# Mutating an antibody against a DUF1499 domain-containing protein

The antibody covers a patch of loops, with adjoining strands and helices, on a DUF1499 domain-containing protein from Bacillota. This surface mixes exposed backbone with polar, charged and hydrophobic side chains.

Target sequence: MSKYNFKVNITPNKAFSLVKNSQSADLVHEEFFELENGVCTGTLVYEKYYMRTSNRAALVVIIDNIKGYTDVRAIATGSSEGWLFKFDWGAADNFAASIEKILKEYII

Starting antibody Fv: VH: QVQLVQSGAEVKKPGASVKVSCKASGYTFTFHYMHWVRQAPGQGLEWMGYINADTGKTKYHQNFKDRVTMTRDTSISTAYMELSRLRSDDTAVYYCARLPPEFVGLSGFAYWGQGTTVTVSS VL: DIVMSQSPSSLSASVGDRVTITCKSSQSIYYIPRGENALAWYQQKPGKSPKLLIYWADNLESGVPDRFSGSGSGTDFTLTISSLQPEDFATYYCQQYLLLRTFGQGTKLEIK

Modelled complex:
């Protein structure tokens, strides 16, 4: 399991939109809730299949401002399929790191 | 530098409406919420509500929700507060305000407009 | 609404004095996810916009002199000016932002 956690200087709404517009993996689930006082939380779940290695990875992106600032958590995990059952954790790490790249200019 | 520049003073009669503008510069307008606060002469501060500049969604204090409308125009980085059915006790200085850059949703107001005096008299 | 009550309503003091202003909320303003109290302090001079001094009860805003400090928890909060300067004569407001936003009625600090 690979995890990236960082803060950005934009709203959760804006960060959510940027990730959705830039991540090309298969979007499996999305949700976004606005609470009181501009507090929000959003979750995106992606899935990616790596044909060369027969690996399947999931990426969960959680974006909220519950602590007062916009916090982004990108978590990738997965398993291997096929007759070679090794999972490529480098691919999972790259998948999670892609969220940090998408939001790089906003990181504080 | 973050600047919030408000429209000029207004004199209105009871029953009229007023629309105050707040032009933002020095930051990306759609990345932050804009709040509105008023202060009657010799009185304290009263929070009126906010607008999410990105989505246009609003939250109004109960005391204003049937008379206030907050809007924005993202093309000119400007927020608006309109108060209708004015009464003499709406005479106040009206401020726009924004949180510090590192906070969204919950914090104090680090940036304030210069204020717009609205006088309601017969 | 969470009511914010300031004490005293006005205060006379001399340059160099230590000054304390209190603010009491009608209910706890402790914000569990952050572990901090949702309270700000502002300074306002006549004809000017408020200026943020303290946020999250005890954090000093950038550019604010360190003679200003905030303390307290739950419902009872204090703004302290350790050595009063001529430019500190103003009205001070507390504000909660846990549930909507409400301000205290203000404390006017005057020169003695």
């Amino acid at each position: 399991m690979s995890k990236y956690n960082f803060k950005v200087n934009i709203t959760p709404n804006k960060a959510f939109s940027l990730v959705k517009n830039s991540q090309s993996a298969d979007l499996v689930h999305e949700e976004f809730f606005e609470l009181e006082n501009g507090v929000c939380t959003g979750t995106l779940v992606y899935e990616k299949y790596y044909m060369r290695t027969s690996n399947r990875a999931a990426l969960v992106v959680i974006i909220d401002n519950i602590k007062g600032y916009t916090d982004v958590r990108a978590i990738a995990t997965g398993s291997s399929e096929g007759w070679l059952f090794k999972f490529d954790w480098g691919a999972a790490d790259n998948f999670a790191a892609s969220i940090e790249k998408i939001l790089k200019e906003y990181i504080i | 530098q973050v600047q919030l520049v408000q429209s000029g003073a207004e004199v209105k009669k009871p029953g009229a409406s007023v629309k105050v503008s707040c032009k933002a510069s020095g930051y990306t307008f759609t990345f932050h919420y804009m709040h509105w606060v008023r202060q009657a002469p010799g009185q304290g501060l009263e929070w009126m509500g906010y607008i999410n500049a990105d989505t246009g969604k609003t939250k109004y204090h109960q005391n204003f929700k049937d008379r206030v409308t907050m809007t924005r125009d993202t093309s000119i980085s400007t927020a608006y507060m309109e108060l209708s059915r004015l009464r003499s006790d709406d005479t106040a200085v009206y401020y726009c305000a924004r949180l510090p850059p590192e906070f969204v949703g919950l914090s104090g107001f680090a940036y304030w407009g210069q204020g717009t005096t609205v006088t309601v008299s017969s | 609404d969470i009511v914010m009550s300031q004490s005293p309503s006005s205060l006379s003091a001399s340059v160099g004095d230590r000054v304390t202003i209190t603010c009491k909320s009608s209910q706890s303003i402790y914000y569990i996810p952050r572990g901090e109290n949702a309270l700000a302090w502002y300074q306002q001079k006549p004809g000017k916009s408020p200026k943020l001094l303290i946020y999250w009860a005890d954090n000093l805003e950038s550019g604010v002199p360190d003679r200003f400090s905030g303390s307290g928890s739950g419902t009872d909060f204090t703004l302290t000016i350790s050595s009063l300067q001529p430019e500190d004569f103003a009205t001070y407001y507390c504000q909660q932002y846990l549930l909507l936003r409400t301000f205290g009625q203000g404390t006017k600090l005057e020169i003695k």

Every structure and binding outcome here is computed, and none is measured. Antibody residues are labelled heavy or light and numbered sequentially along each chain, without an antibody numbering scheme. Each trial mutates the running best, initially the starting design, and is compared with it.

## The heavy-chain loops and their light-chain neighbours

Trial 1 changes heavy Tyr33 to Gln in CDR-H1, heavy Val104 to His in CDR-H3 and light Leu100 to Trp in CDR-L3. The variant is predicted to bind far worse. Originally, heavy Tyr33 and Val104 both rest against target Thr11, and the backbone of light Leu100 hydrogen-bonds to target Asn37. The variant cannot be placed reliably, so lost packing and crowding are only possible explanations.

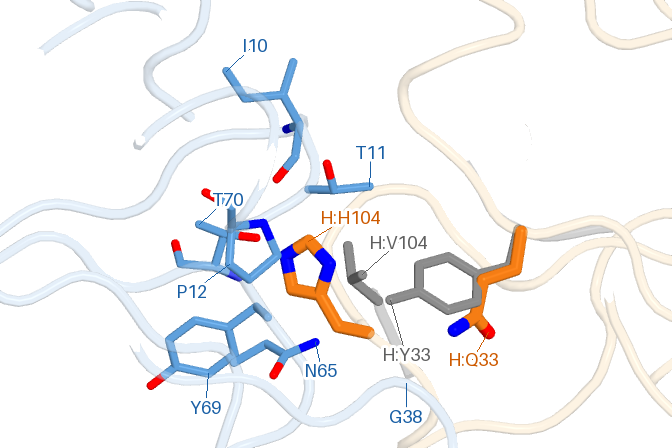
Heavy Val104 to His and Tyr33 to Gln are overlaid on the earlier pose near target Thr11, Gly38 and Asn65, with old side chains gray, new ones orange and target residues blue. Here and below, any dashes link polar atoms that lie close in one sampled model; the description keeps to bonds found in a majority of the models.

Trial 2 takes heavy Phe31 to Asn in CDR-H1 and heavy Glu102 to Leu in CDR-H3. Predicted binding is essentially unchanged, and neither mutation is kept. The phenyl ring lies against target Ile10, Lys14 and Tyr106. Asparagine retains the Ile10 contact and, along with heavy Thr30, hydrogen-bonds to target Lys14. Leucine packs against target Ile108, which glutamate only grazes. These gains may offset the lost ring.

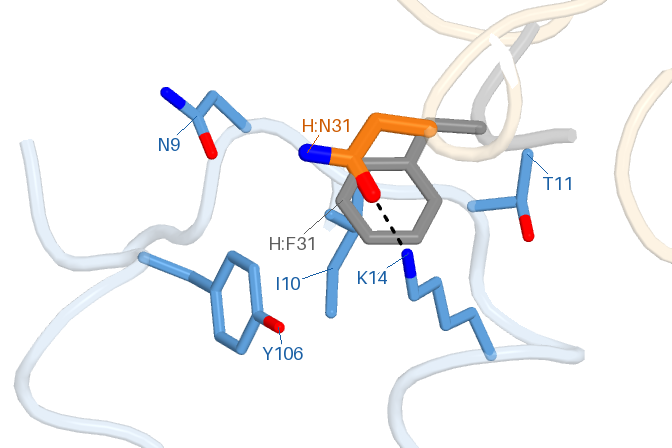
Heavy Phe31 to Asn is shown beside target Ile10, Lys14 and Tyr106.

Trial 3 combines heavy Phe103 to Tyr and Val104 to Thr in CDR-H3 with light Pro33 to Ile in CDR-L1. Together they are predicted to strengthen binding, giving a new running best. Threonine resembles valine in shape but carries a hydroxyl: it preserves the backbone bonds to target Asn65 and Gly68, adds side-chain hydrogen bonds to target Asn65 and Thr70, and touches target Ile10 as well as Thr11.

Heavy Tyr103 and light Ile33 keep their predecessors' partners, target Gly68 and Ile66 respectively. Heavy Gly105 gains a backbone bond to target Gly68, while heavy Tyr50 and Thr55 gain packing. The threonine hydroxyl is a plausible contributor, though it is not tested alone.

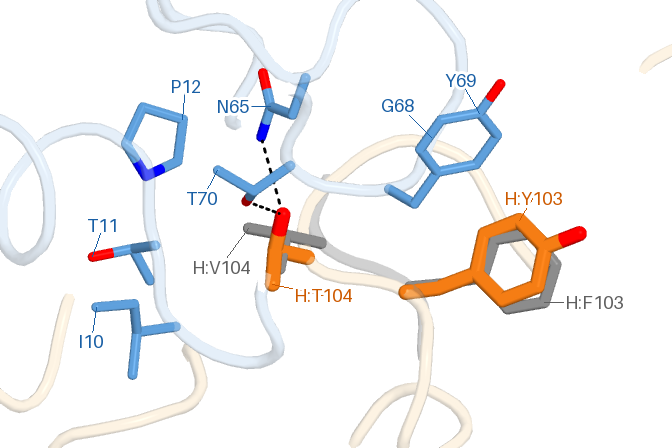
Heavy Val104 to Thr and Phe103 to Tyr appear with target Thr11, Asn65, Gly68 and Thr70.

Trial 4 changes heavy Asn52 to Gln in CDR-H2 and light Tyr31 to Phe in CDR-L1. The predicted effect is negative. The longer amide switches its hydrogen bond from target Asn13 to Glu34. Phenylalanine still touches target Ile66 but has no hydroxyl to bond with its backbone. Heavy Tyr33 also loses a bond to target Gly38, and heavy Thr55 its contact with target Asn13, so the cost may be shared.

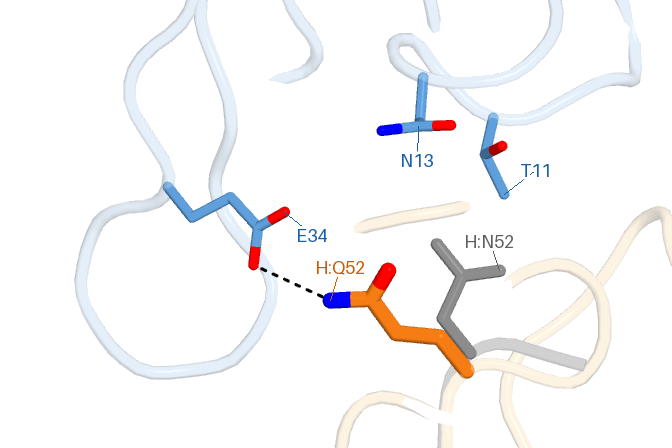
Heavy Asn52 to Gln is shown near target Thr11, Asn13 and Glu34.

## Around the tip of CDR-H3

Trial 5 introduces heavy Tyr103 to Phe, heavy Thr104 to Pro and light Ile33 to Phe. The calculation strongly disfavors the set and finds no dependable pose. Proline lacks both a hydroxyl and a backbone NH, which could disrupt threonine's network with target Asn65, Gly68 and Thr70.

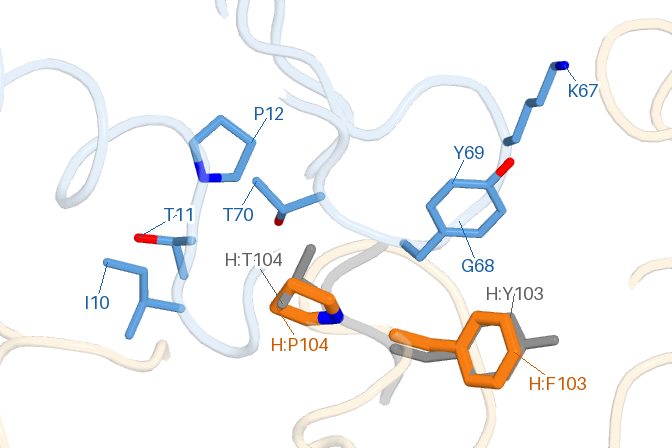
Heavy Thr104 to Pro and Tyr103 to Phe appear beside target Thr11, Gly68 and Thr70.

Trial 6 repeats heavy Tyr103 to Phe and light Ile33 to Phe, now with heavy Thr104 to Ala. It too is predicted to bind far more weakly, with its placement uncertain. Alanine retains the backbone NH, so proline's peculiarities cannot explain both results. The missing threonine side chain, or a bulky ring beside target Ile66, could.

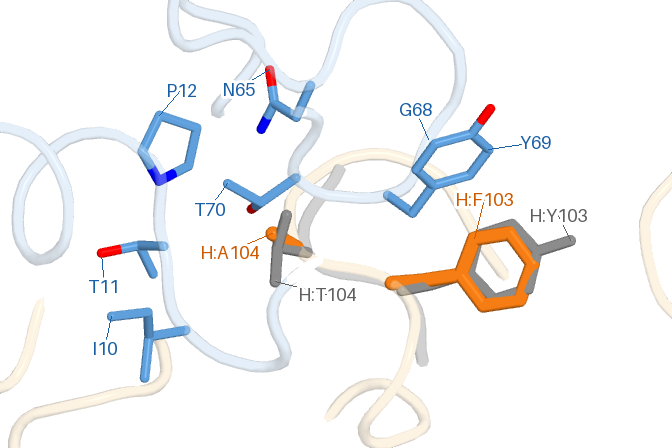
Heavy Thr104 to Ala and Tyr103 to Phe are drawn with target Asn65, Gly68 and Thr70.

Trial 7 pairs heavy Thr104 to Gln with light Leu98 to Asn in CDR-L3. The pair is predicted to weaken binding. Glutamine keeps the packing and backbone bonds and reaches the backbone of target Asn9, but gives up the side-chain bonds to target Asn65 and Thr70. Light Asn98 preserves the backbone bond to target Asn37. This suggests that the placement of the polar group at heavy 104 matters.

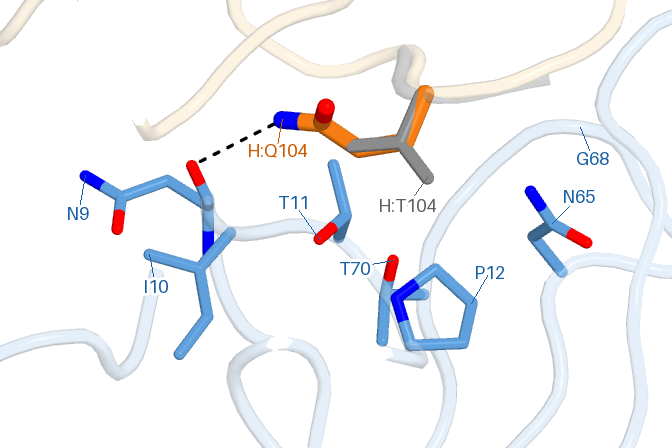
Heavy Thr104 to Gln is shown among target Asn9, Thr11, Asn65 and Thr70.

Trial 8 changes heavy Tyr103 to Phe, Thr104 to Val and Ser107 to Asn, all in CDR-H3. The variant is predicted to bind worse, leaving the trial 3 design as the running best. Valine cannot make the hydroxyl's bonds, and heavy Gly105 loses its bond to target Gly68. Either ring at heavy 103 touches that glycine, while neither residue at heavy 107 makes lasting contact. Losing threonine again seems the likeliest cause.

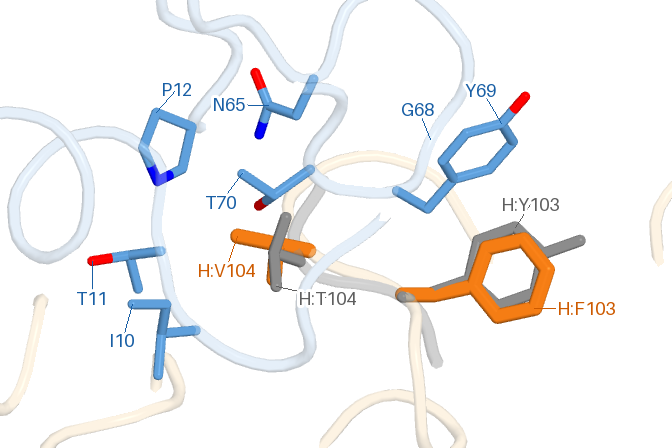
Heavy Thr104 to Val and Tyr103 to Phe appear near target Asn65, Gly68 and Thr70.

## The target's Asn37 loop

Trial 9 makes a single mutation in CDR-L3, light Arg101 to Tyr. This variant is predicted to bind more tightly and becomes the running best. Arginine merely brushes target Asn37, whereas tyrosine lies against it and hydrogen-bonds to its backbone. A rigid ring with a polar tip apparently suits this loop better than a flexible, charged chain, even though heavy Tyr50 loses its packing against target Gly38.

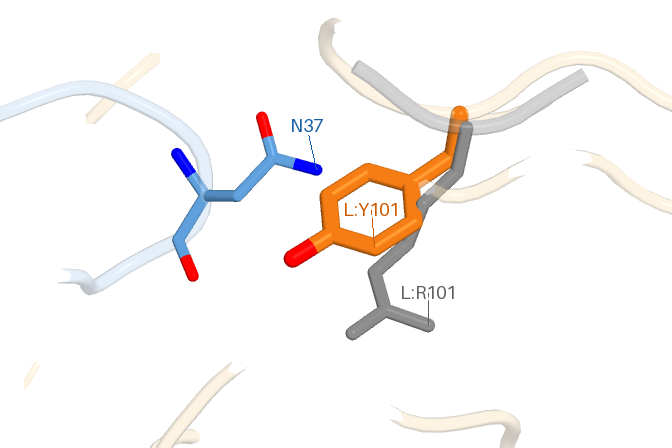
Light Arg101 to Tyr is shown beside target Asn37.

Trial 10 takes heavy Lys59 to His in CDR-H2 and light Tyr97 to Asn in CDR-L3. The predicted effect is strongly negative. Lysine forms a salt bridge with target Glu36 that shorter, mostly neutral histidine would struggle to replace. Light Tyr97 bonds to target Asn37 through its backbone, which its ring may help position. With no trustworthy model of the new complex, both ideas remain tentative.

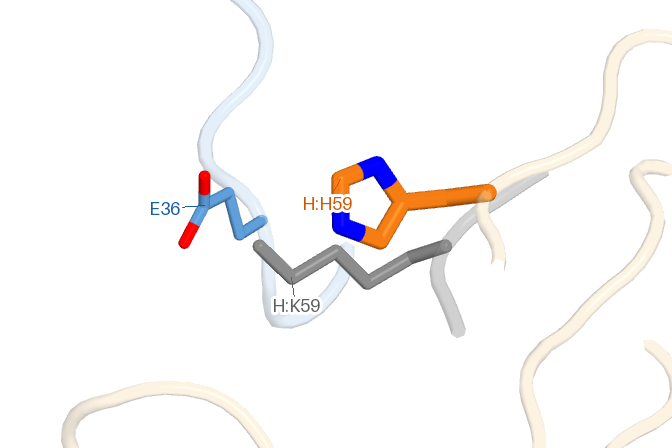
Heavy Lys59 to His is drawn with target Glu36.

Trial 11 combines heavy Tyr50 to Asp and Asp54 to Gly in CDR-H2 with heavy Leu106 to Arg in CDR-H3. These are predicted to weaken binding greatly, and no clear pose emerges. Beforehand, heavy Tyr50 and Leu106 together cover target Asn37 and Val39, the tyrosine bonds to the backbone of target Gly38, and heavy Asp54 hardly reaches target Lys14. Putting charges at two packing positions may bury them without partners.

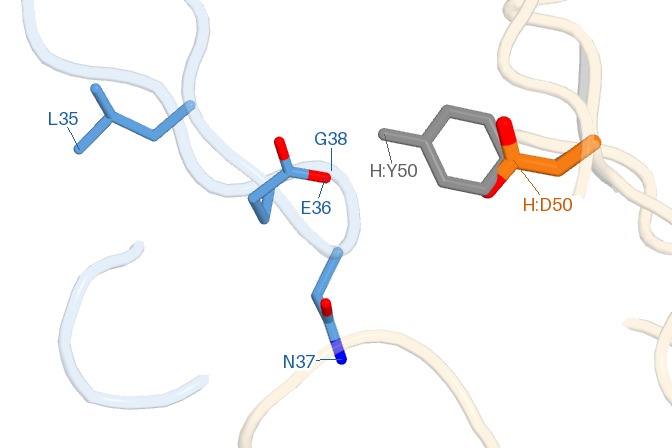
Heavy Tyr50 to Asp is overlaid on the earlier pose beside target Glu36, Asn37 and Gly38.

Trial 12 pairs heavy Ser107 to Asn with light Leu100 to Gly. The calculation favors the pair, and both join the running best. Their own contacts do not explain why: heavy 107 still has no steady partner, and light 100 keeps its backbone bond to target Asn37. Elsewhere, target Lys14 gains packing from heavy Phe31 and a salt bridge from heavy Asp54, and heavy Tyr50 again packs against target Gly38. The loops may be settling differently.

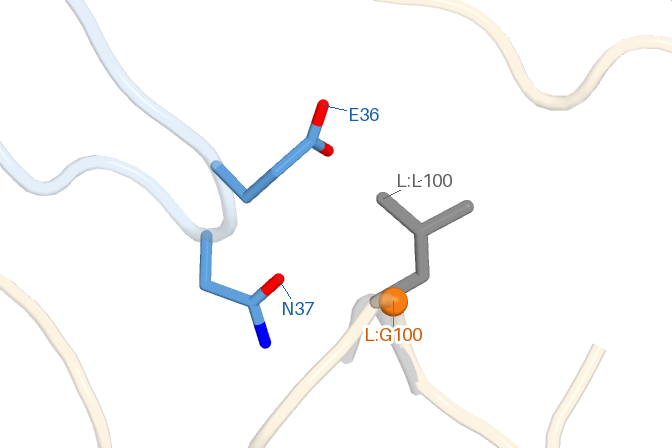
Light Leu100 to Gly appears next to target Glu36 and Asn37.

## CDR-H1, CDR-H3 and CDR-L1

Trial 13 changes heavy Tyr33 to Phe, heavy Glu102 to Asp and, in CDR-L1, light Arg34 to Ser. The variant is predicted to bind more weakly. Phenylalanine keeps its packing but cannot hydrogen-bond to target Gly38. The shorter aspartate still touches target Ile108 but loses the salt bridge that glutamate now makes with target Lys7. Serine gives up arginine's packing and hydrogen bond to target Lys67, and the heavy Asp54 salt bridge also disappears. Any of these losses could contribute.

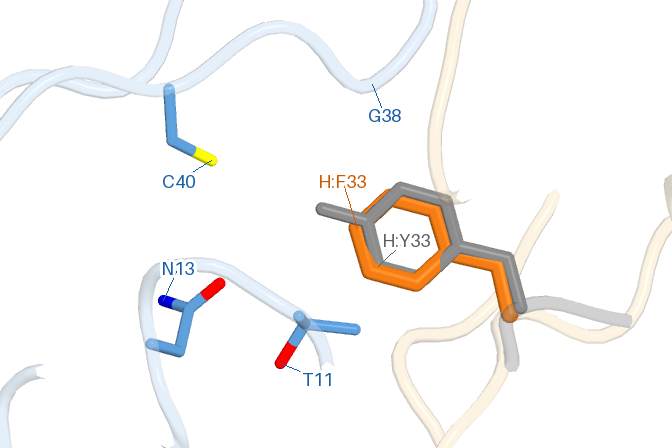
Heavy Tyr33 to Phe is shown with target Thr11 and Gly38.

Trial 14 makes the mutations heavy Thr104 to Pro and light Ile33 to Phe. The pair is heavily disfavored by the calculation, and the new contacts cannot be assigned reliably. Heavy Tyr103 remains, so a large drop does not require its loss. Disruption of the threonine network and crowding at target Ile66 both remain possible.

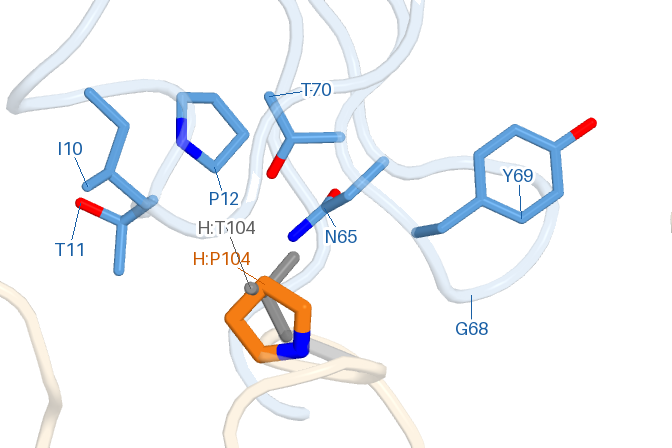
Heavy Thr104 to Pro is drawn among target Thr11, Asn65, Gly68 and Thr70.

## The whole interface

The best design overall comes from trial 12. It carries heavy Tyr103, Thr104 and Asn107 with light Ile33, Gly100 and Tyr101. It is predicted to bind far better than the start, with a confidently modelled interface.

Final sequence: VH: QVQLVQSGAEVKKPGASVKVSCKASGYTFTFHYMHWVRQAPGQGLEWMGYINADTGKTKYHQNFKDRVTMTRDTSISTAYMELSRLRSDDTAVYYCARLPPEYTGLNGFAYWGQGTTVTVSS VL: DIVMSQSPSSLSASVGDRVTITCKSSQSIYYIIRGENALAWYQQKPGKSPKLLIYWADNLESGVPDRFSGSGSGTDFTLTISSLQPEDFATYYCQQYLLGYTFGQGTKLEIK

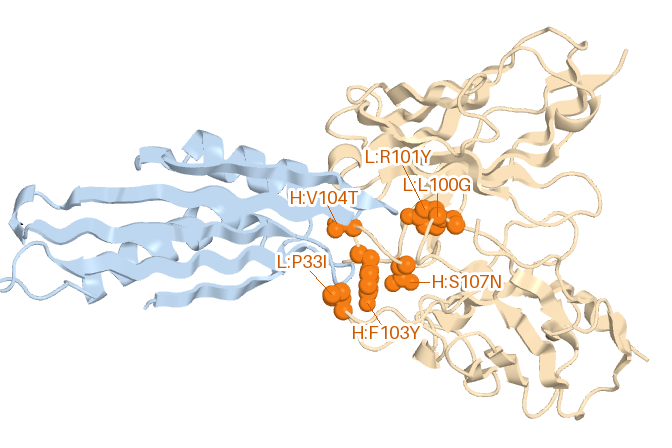
The final complex shows the target in pale blue and the antibody in pale orange, with side chains that differ from the start as orange spheres.

The predictions favor a binder that combines packing with well-placed hydrogen bonds. At heavy 104, that means a small, branched threonine facing target Asn65 and Thr70. Tyrosines at heavy 33 and 50 and light 101 suit the backbone of target Asn37 and Gly38, while light Tyr31 and Arg34 engage target Ile66 and Lys67. Heavy Phe31 and Leu106 supply hydrophobic packing, and heavy Asp54, Lys57 and Glu102 complement target Lys14, Glu34 and Lys7 respectively. Heavy Lys59 ends up bonded to the backbone of target Leu35.

On evidence from combined mutations, the predictions argue against replacing heavy Thr104, removing hydrogen-bonding tyrosine hydroxyls, shortening charged side chains that reach the target, putting large rings at light 33 or 100, and placing charges at heavy 50 or 106.